The target is a DUF1330 domain-containing protein from Hyphomicrobiales; the chain shown may be one domain of it. The binder is a nanobody, a single antibody domain that reaches its target mainly through three loops, CDR1, CDR2 and CDR3. Residues of both chains are numbered sequentially along the sequences shown.

Target sequence: MHLVQILLPRADNTGRPFGREDFDRVKEDLASRFDGVTAYLQAPAEGQWQDGEQSSTDEIVIFEVMVDDVDLPDWRKRRAELERRFRQDTVIARYMPMALL

Starting binder sequence: QVQLVETGGGSVQAGDSLTLSCAASERTDDIPRMGWYRQVPGKEREPVAALIISSGIQNYADSVEGRFTISRDNAKNTMYLRMSSLKPEDTAVYYCAARDRGSLGGRYDYWGQGTQVTVSS

Predicted complex (target, then binder):
Amino acid sequence: MHLVQILLPRADNTGRPFGREDFDRVKEDLASRFDGVTAYLQAPAEGQWQDGEQSSTDEIVIFEVMVDDVDLPDWRKRRAELERRFRQDTVIARYMPMALL
Amino acid sequence: QVQLVETGGGSVQAGDSLTLSCAASERTDDIPRMGWYRQVPGKEREPVAALIISSGIQNYADSVEGRFTISRDNAKNTMYLRMSSLKPEDTAVYYCAARDRGSLGGRYDYWGQGTQVTVSS
Repeated sequence: MHLVQILLPRADNTGRPFGREDFDRVKEDLASRFDGVTAYLQAPAEGQWQDGEQSSTDEIVIFEVMVDDVDLPDWRKRRAELERRFRQDTVIARYMPMALL
Repeated sequence: QVQLVETGGGSVQAGDSLTLSCAASERTDDIPRMGWYRQVPGKEREPVAALIISSGIQNYADSVEGRFTISRDNAKNTMYLRMSSLKPEDTAVYYCAARDRGSLGGRYDYWGQGTQVTVSS
């Protein structure tokens, strides 16, 4: 069993934020194929809060999917689609072994 | 390793146009993304425009959209920023930047020295 992670930016390459609907669509697309899709925001730690400002260009949304086997051609195609949709040169997609207790 | 050199800066009047050039010292076909930043003294660099080399997708900051155009001449390893309808607020040092293929985290790995653009009212 494997955990697949997809890391998406909150903003495009010039700092324009993506809308909630953009991430909801990713979740819906994954949930149509896989069970147990989870999404959460990861923000930079500490120093950001001292100024009372938060930069959306430093934030990412992480989508996690649990699968028995990783269909690499399918995931590479999905990554390429997300690169287009989120206007990125590179979307990080990675996987690791896991087990449910 | 890539070295980037900006040219084409100068002093102009509000409403004028300028085109900035960013020449790369080596091949750019392995560069996934290039972009332009600007910096006003005492402020942080801000993004202006970005170009994804493989797809041709362009992104622009709100403050310049509709006025600035990013482009690239693949044969000359040169990226351009055509700036039209310039405003005094566009006065800054303009930097070009390039991302290495192996880079993670969305950061630009190579930066030029910058070229000054001054827009008088």

The site on the target was formed largely by two loop stretches, one from Asp12 to Arg16 and one from Arg87 to Ile92. It was polar and carried charges of both signs. In the starting pose, the binder's Arg33 and Arg99 formed salt bridges with target Asp89, its Asp62 and Glu65 did so with target Arg16, and its Leu104 lay against target Ile92. The structures and the outcomes below all came from computation; none has been checked by experiment.

Each round made its replacements on the running best, the strongest predicted design up to then.

## Round 1: Asn59Ala + Gly102Leu + Gly106Gln

In CDR2, Asn59 lay against target Asp12 and hydrogen-bonded to target Arg87. Gly102 and Gly106, both in CDR3, had no steady contact with the target.

The Asn59Ala + Gly102Leu + Gly106Gln variant showed better predicted binding and became the running best. Its pose shifted. Gln106 now lay against target Pro9, Ala11, Asp12 and Thr57. Its side chain hydrogen-bonded to the backbone of Ala11 and Asp12 and to Gln88, while its backbone paired with that of Thr57. Ala59 and Leu102 made only marginal contacts. The likeliest contributor was Gln106, whose polar side chain could form bonds that glycine cannot, though the three replacements were not separated.

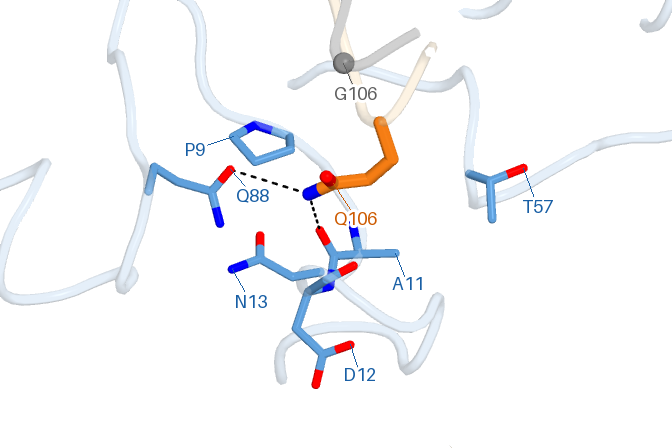
Gly106Gln, old side chain gray and new one orange, with target Pro9, Ala11, Asp12, Asn13, Thr57 and Gln88 in blue; the old binder is laid onto the new pose. Only one of the repeated predictions is pictured each time, with dashes for its possible hydrogen bonds; the text follows the consensus of the predictions, so the two can differ.

## Round 2: Ile52Tyr + Ala59Ser + Gln106Leu

Ile52, in CDR2, packed against target Gln88 and Asp89. Ala59 only brushed target Asn13 and Thr14, and Gln106 held the network described above.

Relative to the running best, Ile52Tyr + Ala59Ser + Gln106Leu made the nanobody a far poorer binder of the target, by prediction, and the running best stayed. The model gave no pose reliable enough to read new contacts from. Leucine's side chain cannot hydrogen-bond, so losing glutamine's bonds probably hurt, but the other two replacements may have contributed.

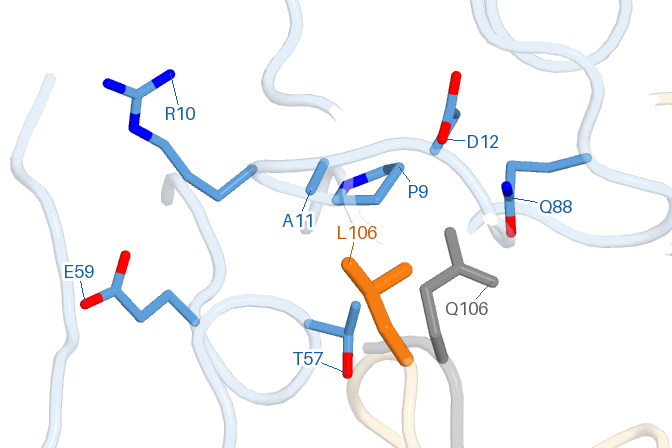
Gln106Leu, with target Pro9, Arg10, Ala11, Asp12, Thr57, Glu59 and Gln88.

## Round 3: Arg33Ile + Arg99Thr + Arg107His

Arg33, in CDR1, formed a salt bridge with target Asp89 and hydrogen bonds to target Asn13 and Gln88. In CDR3, Arg99 also paired with Asp89, and Arg107 formed a salt bridge with target Asp58.

With Arg33Ile + Arg99Thr + Arg107His, the binder's predicted hold on the target loosened greatly, and the set was dropped. Its placement was too uncertain to assign contacts. A plausible reason is charge: isoleucine and threonine are both neutral, leaving neither position able to pair with Asp89.

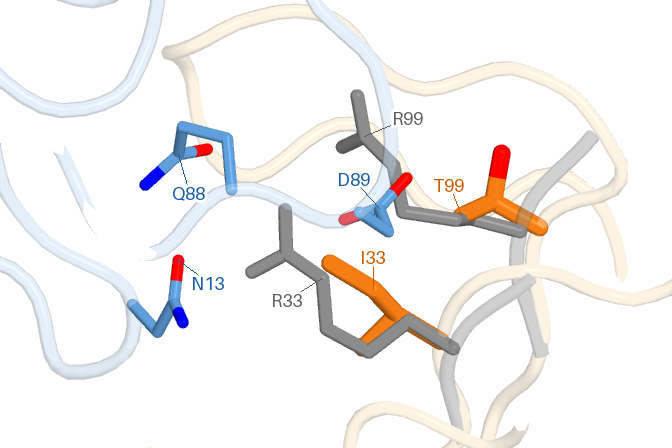
Arg33Ile and Arg99Thr, with target Asn13, Gln88 and Asp89; the variant is laid onto the earlier design's pose.

## Round 4: Leu102Ile + Ser103Val + Leu104Ile

All three positions are in CDR3. Leu102 and Ser103 just reached target Ile92, while Leu104 packed against target Ile60.

Leu102Ile + Ser103Val + Leu104Ile was predicted to be a large loss for binding, so the running best was unchanged. No trustworthy pose emerged. The earlier contacts do not explain so large a drop, since two of the replacements swapped one greasy side chain for another of equal size.

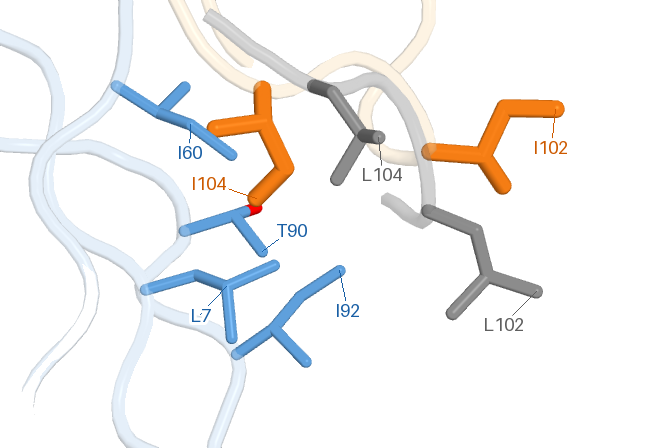
Leu104Ile and Leu102Ile, with target Leu7, Ile60, Thr90 and Ile92.

## Round 5: Ile57Trp + Leu102Asp + Leu104Ile

Ile57, in CDR2, sat at the edge of target Arg87. Leu102 touched target Ile92 lightly, and Leu104 packed against target Ile60.

The binder bearing Ile57Trp + Leu102Asp + Leu104Ile was predicted to engage the target less tightly than the running best did, and it was not kept. Trp57 gained packing on target Asn13 and Arg87, and Ile104 still packed on Ile60. Asp102 stayed at the margin of Ile92, and Gln106 lost its packing on Ala11. Placing a charged aspartate beside greasy Ile92 may have cost more than the tryptophan returned.

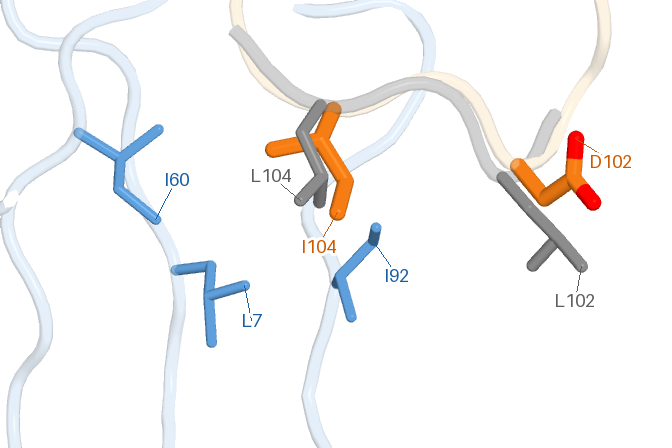
Leu104Ile and Leu102Asp, with target Leu7, Ile60 and Ile92.

## Round 6: Ile52Arg + Ala59Ser + Arg101Tyr

Ile52 packed against target Gln88 and Asp89, Ala59 skirted target Asn13 and Thr14, and Arg101, in CDR3, made slight contact with target Thr90.

The Ile52Arg + Ala59Ser + Arg101Tyr variant was built from the running best. Toward the target, it was predicted to be much the weaker binder, and it was set aside. Its new contacts could not be read with confidence. One possible reason is that Arg52 brought a positive charge close to target Arg87, though Asp89 was also near.

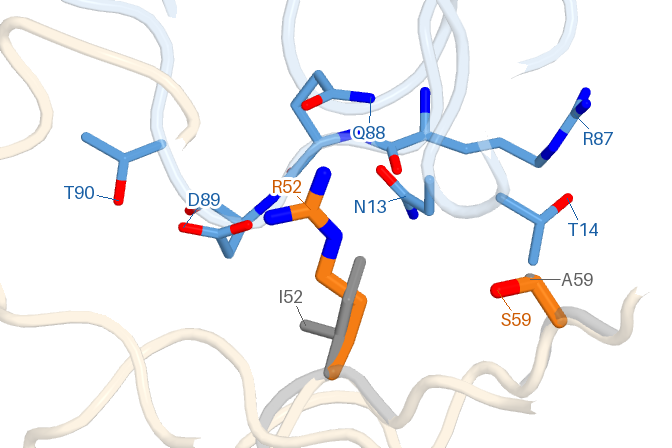
Ile52Arg and Ala59Ser, with target Asn13, Thr14, Arg87, Gln88, Asp89 and Thr90; the variant is laid onto the earlier design's pose.

## Round 7: Ile52Val + Leu102Phe + Gly105Phe

Ile52 again packed on target Gln88 and Asp89, and Leu102 grazed target Ile92. Gly105, in CDR3, came just within reach of target Pro9, Thr57, Glu59 and Ile60.

The Ile52Val + Leu102Phe + Gly105Phe variant showed far poorer predicted binding, and the running best stood. The binder could not be placed dependably. Phenylalanine is much larger than glycine, so crowding at position 105 is a reasonable suspicion.

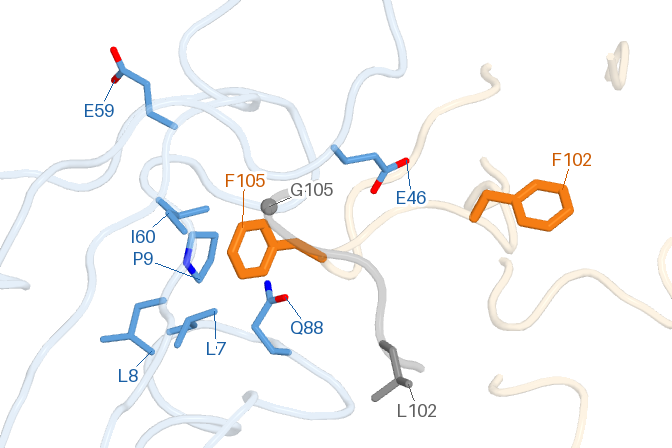
Gly105Phe and Leu102Phe, with target Leu7, Leu8, Pro9, Glu46, Glu59, Ile60 and Gln88.

## Round 8: Ile52Glu + Gln106Asn + Arg107Glu

Ile52 packed on target Gln88 and Asp89. Gln106 kept its network across target Pro9, Ala11, Asp12, Thr57 and Gln88, and Arg107 paired with target Asp58.

Relative to the running best, Ile52Glu + Gln106Asn + Arg107Glu was predicted to make a far poorer binder of the target, and it was not carried forward. The modelled pose was too doubtful to interpret. Glu107 has the same negative charge as Asp58, so repulsion probably replaced attraction there.

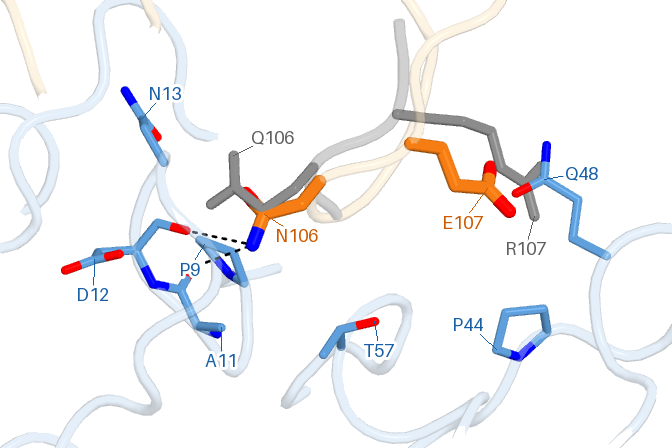
Gln106Asn and Arg107Glu, with target Pro9, Ala11, Asp12, Asn13, Pro44, Gln48 and Thr57.

## Round 9: Pro32Ser + Arg99Lys + Leu104Ile

Pro32, in CDR1, packed against target Asp89, to which Arg99 was also salt-bridged. Leu104 packed on target Ile60.

With Pro32Ser + Arg99Lys + Leu104Ile, the binder's predicted hold on the target tightened, and this became the running best. Ser32 kept the packing on Asp89 and added a hydrogen bond, Lys99 preserved the salt bridge, and Ile104 reached target Leu7 as well as Ile60. Gln106 gained a bond to Asn13 but lost its backbone pairing with Thr57 and some packing. The new serine bond, which proline's side chain could not make, may have helped; the replacements were not tested singly.

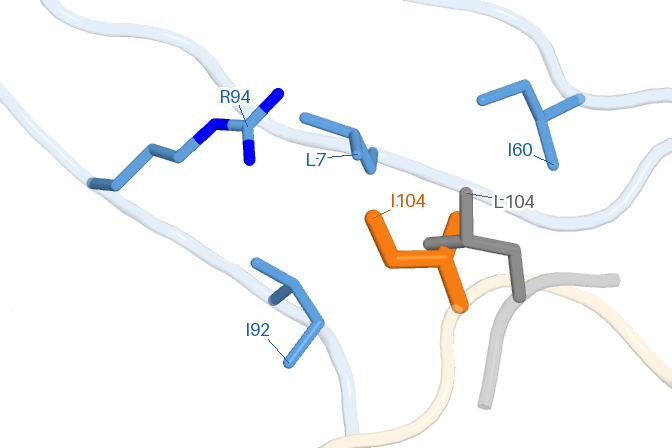
Leu104Ile, with target Leu7, Ile60, Ile92 and Arg94.

## Round 10: Ser32Asp + Ile52Val + Gln106Leu

Ser32 hydrogen-bonded to target Asp89, and Ile52 packed on target Gln88 and Asp89. Gln106 bonded to the backbone of target Ala11 and Asp12 and to Asn13 and Gln88.

Ser32Asp + Ile52Val + Gln106Leu was, by prediction, a large loss for binding, and the running best remained. No contacts could be assigned with confidence. Asp32 would have put a second negative charge beside Asp89, a likely source of repulsion.

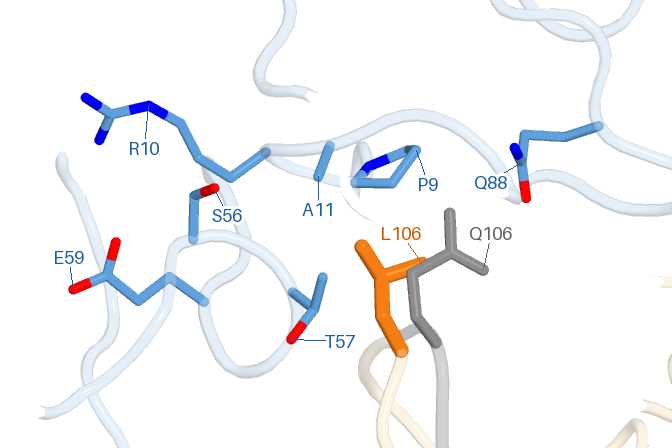
Gln106Leu, with target Pro9, Arg10, Ala11, Ser56, Thr57, Glu59 and Gln88.

## Round 11: Ser32Gln + Arg33His + Arg101Gly

Ser32 and Arg33 both held target Asp89, and Arg33 also bonded to target Asn13 and Gln88. Arg101 hydrogen-bonded through its backbone to target Thr90.

The binder bearing Ser32Gln + Arg33His + Arg101Gly was expected to engage the target far less tightly than the running best did, and it was discarded. The model did not settle on a credible pose. Histidine is mostly uncharged at neutral pH, so a weakened pairing with Asp89 is a plausible cause.

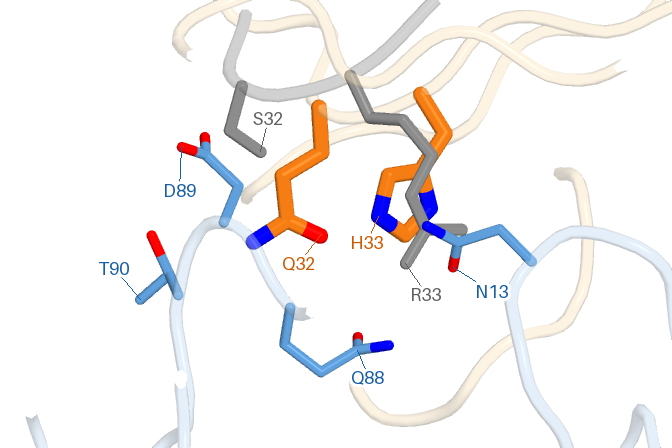
Arg33His and Ser32Gln, with target Asn13, Gln88, Asp89 and Thr90.

## Round 12: Ile57Glu + Ser103Gln + Asp109Asn

None of the three old residues, Ile57 in CDR2 or Ser103 and Asp109 in CDR3, had a steady contact with the target.

The Ile57Glu + Ser103Gln + Asp109Asn variant was built from the running best. Toward the target, it was predicted to be the stronger binder, and it became the running best. Glu57 came only marginally close to target Arg87, and Gln103 and Asn109 still lacked steady contacts. The opposite charges of Glu57 and Arg87 may have helped, but the contacts explain little of the gain.

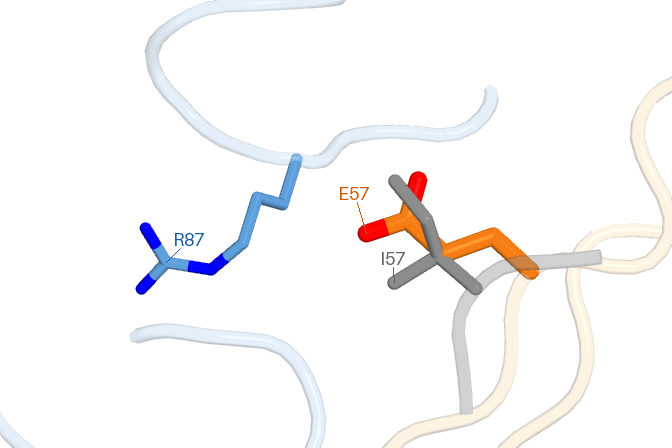
Ile57Glu, with target Arg87.

## Round 13: Ser32His + Ile104Phe + Arg107Lys

Ser32 hydrogen-bonded to target Asp89, Ile104 packed on target Leu7 and Ile60, and Arg107 packed on and paired with target Asp58.

The Ser32His + Ile104Phe + Arg107Lys variant showed far poorer predicted binding, leaving the running best in place. Its pose was not dependable enough to describe. Lysine keeps arginine's positive charge, so the bulkier Phe104 is a likelier culprit, though this was not isolated.

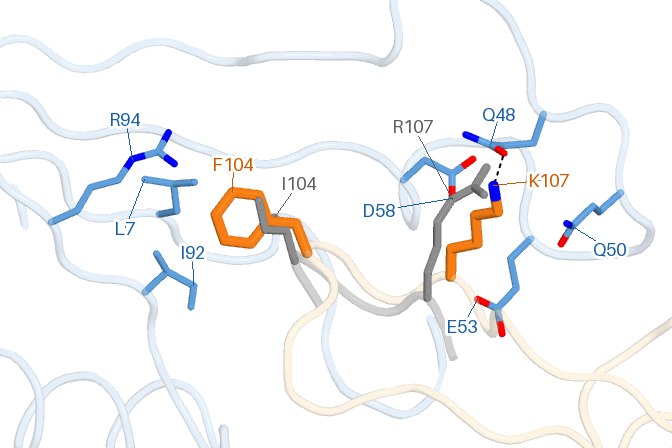
Arg107Lys and Ile104Phe, with target Leu7, Gln48, Gln50, Glu53, Asp58, Ile92 and Arg94.

## Round 14: Arg33Tyr + Arg101Ser + Ile104Phe

Arg33 paired with target Asp89 and bonded to target Asn13. Arg101 lightly touched target Thr90 and Ile92, and Ile104 packed on target Leu7 and Ile60.

Relative to the running best, Arg33Tyr + Arg101Ser + Ile104Phe was predicted to make a far poorer binder of the target, and it was rejected. Again, no new contacts could be trusted. Tyrosine is neutral at ordinary pH and could not have replaced arginine's salt bridge with Asp89.

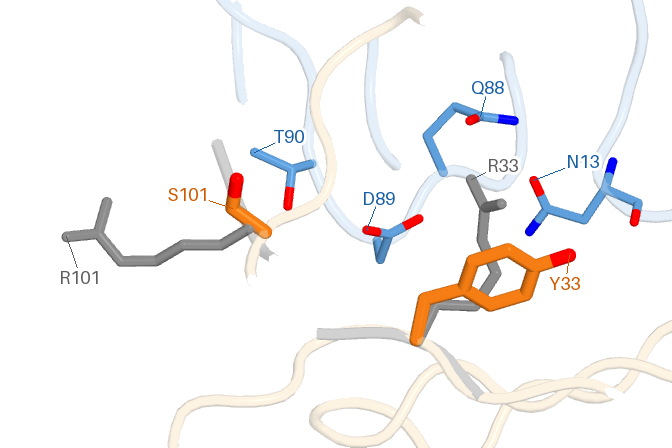
Arg33Tyr and Arg101Ser, with target Asn13, Gln88, Asp89 and Thr90; the variant is laid onto the earlier design's pose.

## Round 15: Ala59Asn + Leu102Asp + Gln106Asn

Ala59 barely met target Thr14, and Leu102 barely met target Ile92. Gln106 packed on target Pro9 and bonded to the backbone of Ala11 and Asp12 and to Asn13 and Gln88.

With Ala59Asn + Leu102Asp + Gln106Asn, the binder's predicted hold on the target loosened, and the running best was kept. Asn59 gained packing and a hydrogen bond on Asn13, Glu57 a salt bridge with Arg87, and Lys99 a bond to Thr90. Asn106 kept only its bonds to the backbone of Ala11 and Asp12, and Arg33 lost its bond to Asn13. Asparagine's shorter side chain probably accounts for the contacts lost at 106.

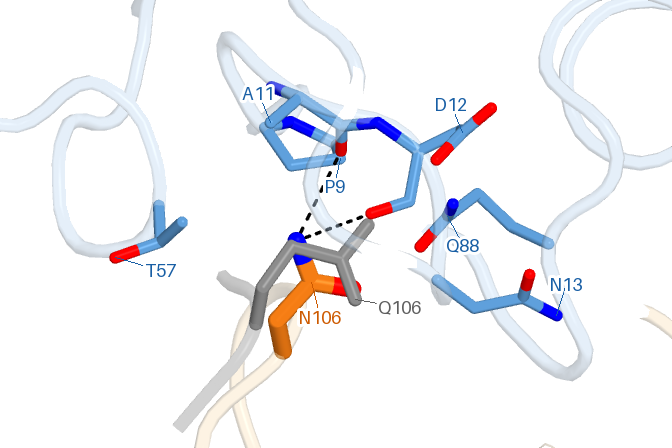
Gln106Asn, with target Pro9, Ala11, Asp12, Asn13, Thr57 and Gln88.

## Round 16: Ala59Asn + Leu102Tyr + Gln106Asn

This set differed from the previous one only at position 102. The old residues and their contacts were the same.

Ala59Asn + Leu102Tyr + Gln106Asn was predicted to be a loss for binding, and it was not adopted. Asn59 again gained its contacts with Asn13, and Asn106 again kept only the two backbone bonds. Tyr102 stayed at the fringe of Ile92, Arg33 lost its bond to Asn13, and Ile52 its packing on Gln88. As the loss appeared with either aspartate or tyrosine at 102, the shared pair, Ala59Asn + Gln106Asn, is the likelier cause.

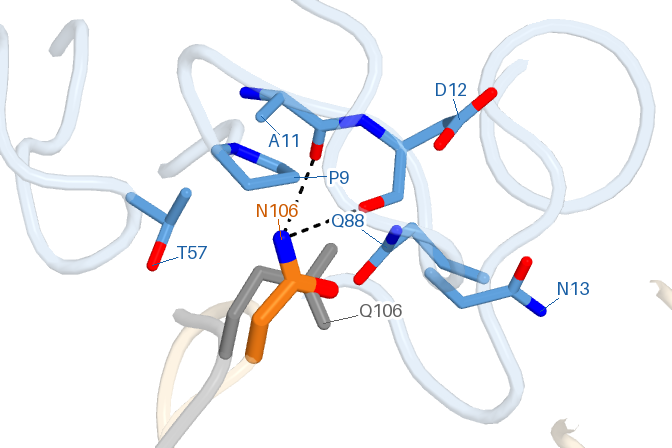
Gln106Asn, with target Pro9, Ala11, Asp12, Asn13, Thr57 and Gln88.

## The best design

The best design was the one from round 12. It was predicted to bind far better than the starting nanobody, with moderate confidence in its modelled interface.

Final binder sequence: QVQLVETGGGSVQAGDSLTLSCAASERTDDISRMGWYRQVPGKEREPVAALIISSGEQAYADSVEGRFTISRDNAKNTMYLRMSSLKPEDTAVYYCAAKDRLQIGQRYNYWGQGTQVTVSS

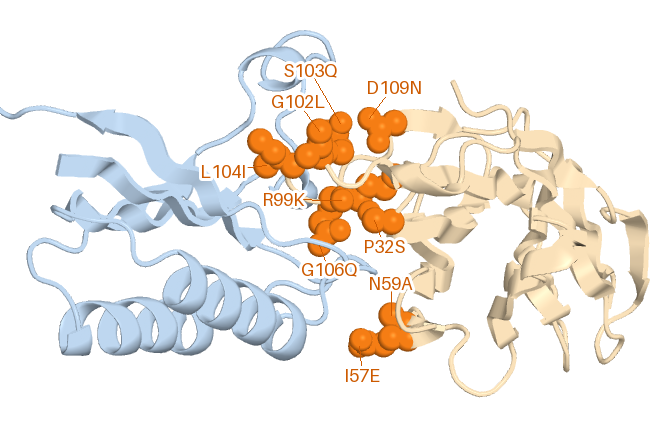
The whole final complex, target pale blue and binder pale orange, with side chains that differ from the start shown as orange spheres.

## What this target wants from a binder

The predictions favor positive charge around target Asp89. Arginine at 33 was present in every improved design, while isoleucine, histidine and tyrosine there all came in losing sets. Position 99 accepted lysine in place of arginine; threonine came in a losing set. A small polar serine suited 32, whereas aspartate, glutamine and histidine did not appear in any improvement.

Position 106 favors glutamine, long and polar enough to reach several target residues at once. Leucine and asparagine there accompanied losses every time. At 104, a medium-sized greasy side chain suits target Leu7 and Ile60: isoleucine was carried forward, and both sets with phenylalanine failed. Arginine at 107 pairs with target Asp58, and histidine, glutamate and even lysine were found only in losing sets.

Isoleucine at 52 is best left alone, as every set that changed it lost. The binder's Asp62 and Glu65, which face target Arg16, were never varied, but their charge fits. Glutamate at 57 is reasonable near target Arg87, though its contact was slight. Bulk at 105 is a risk suggested by a single set. Most replacements were tested in groups, so these remain preferences of the model, not separately proven effects.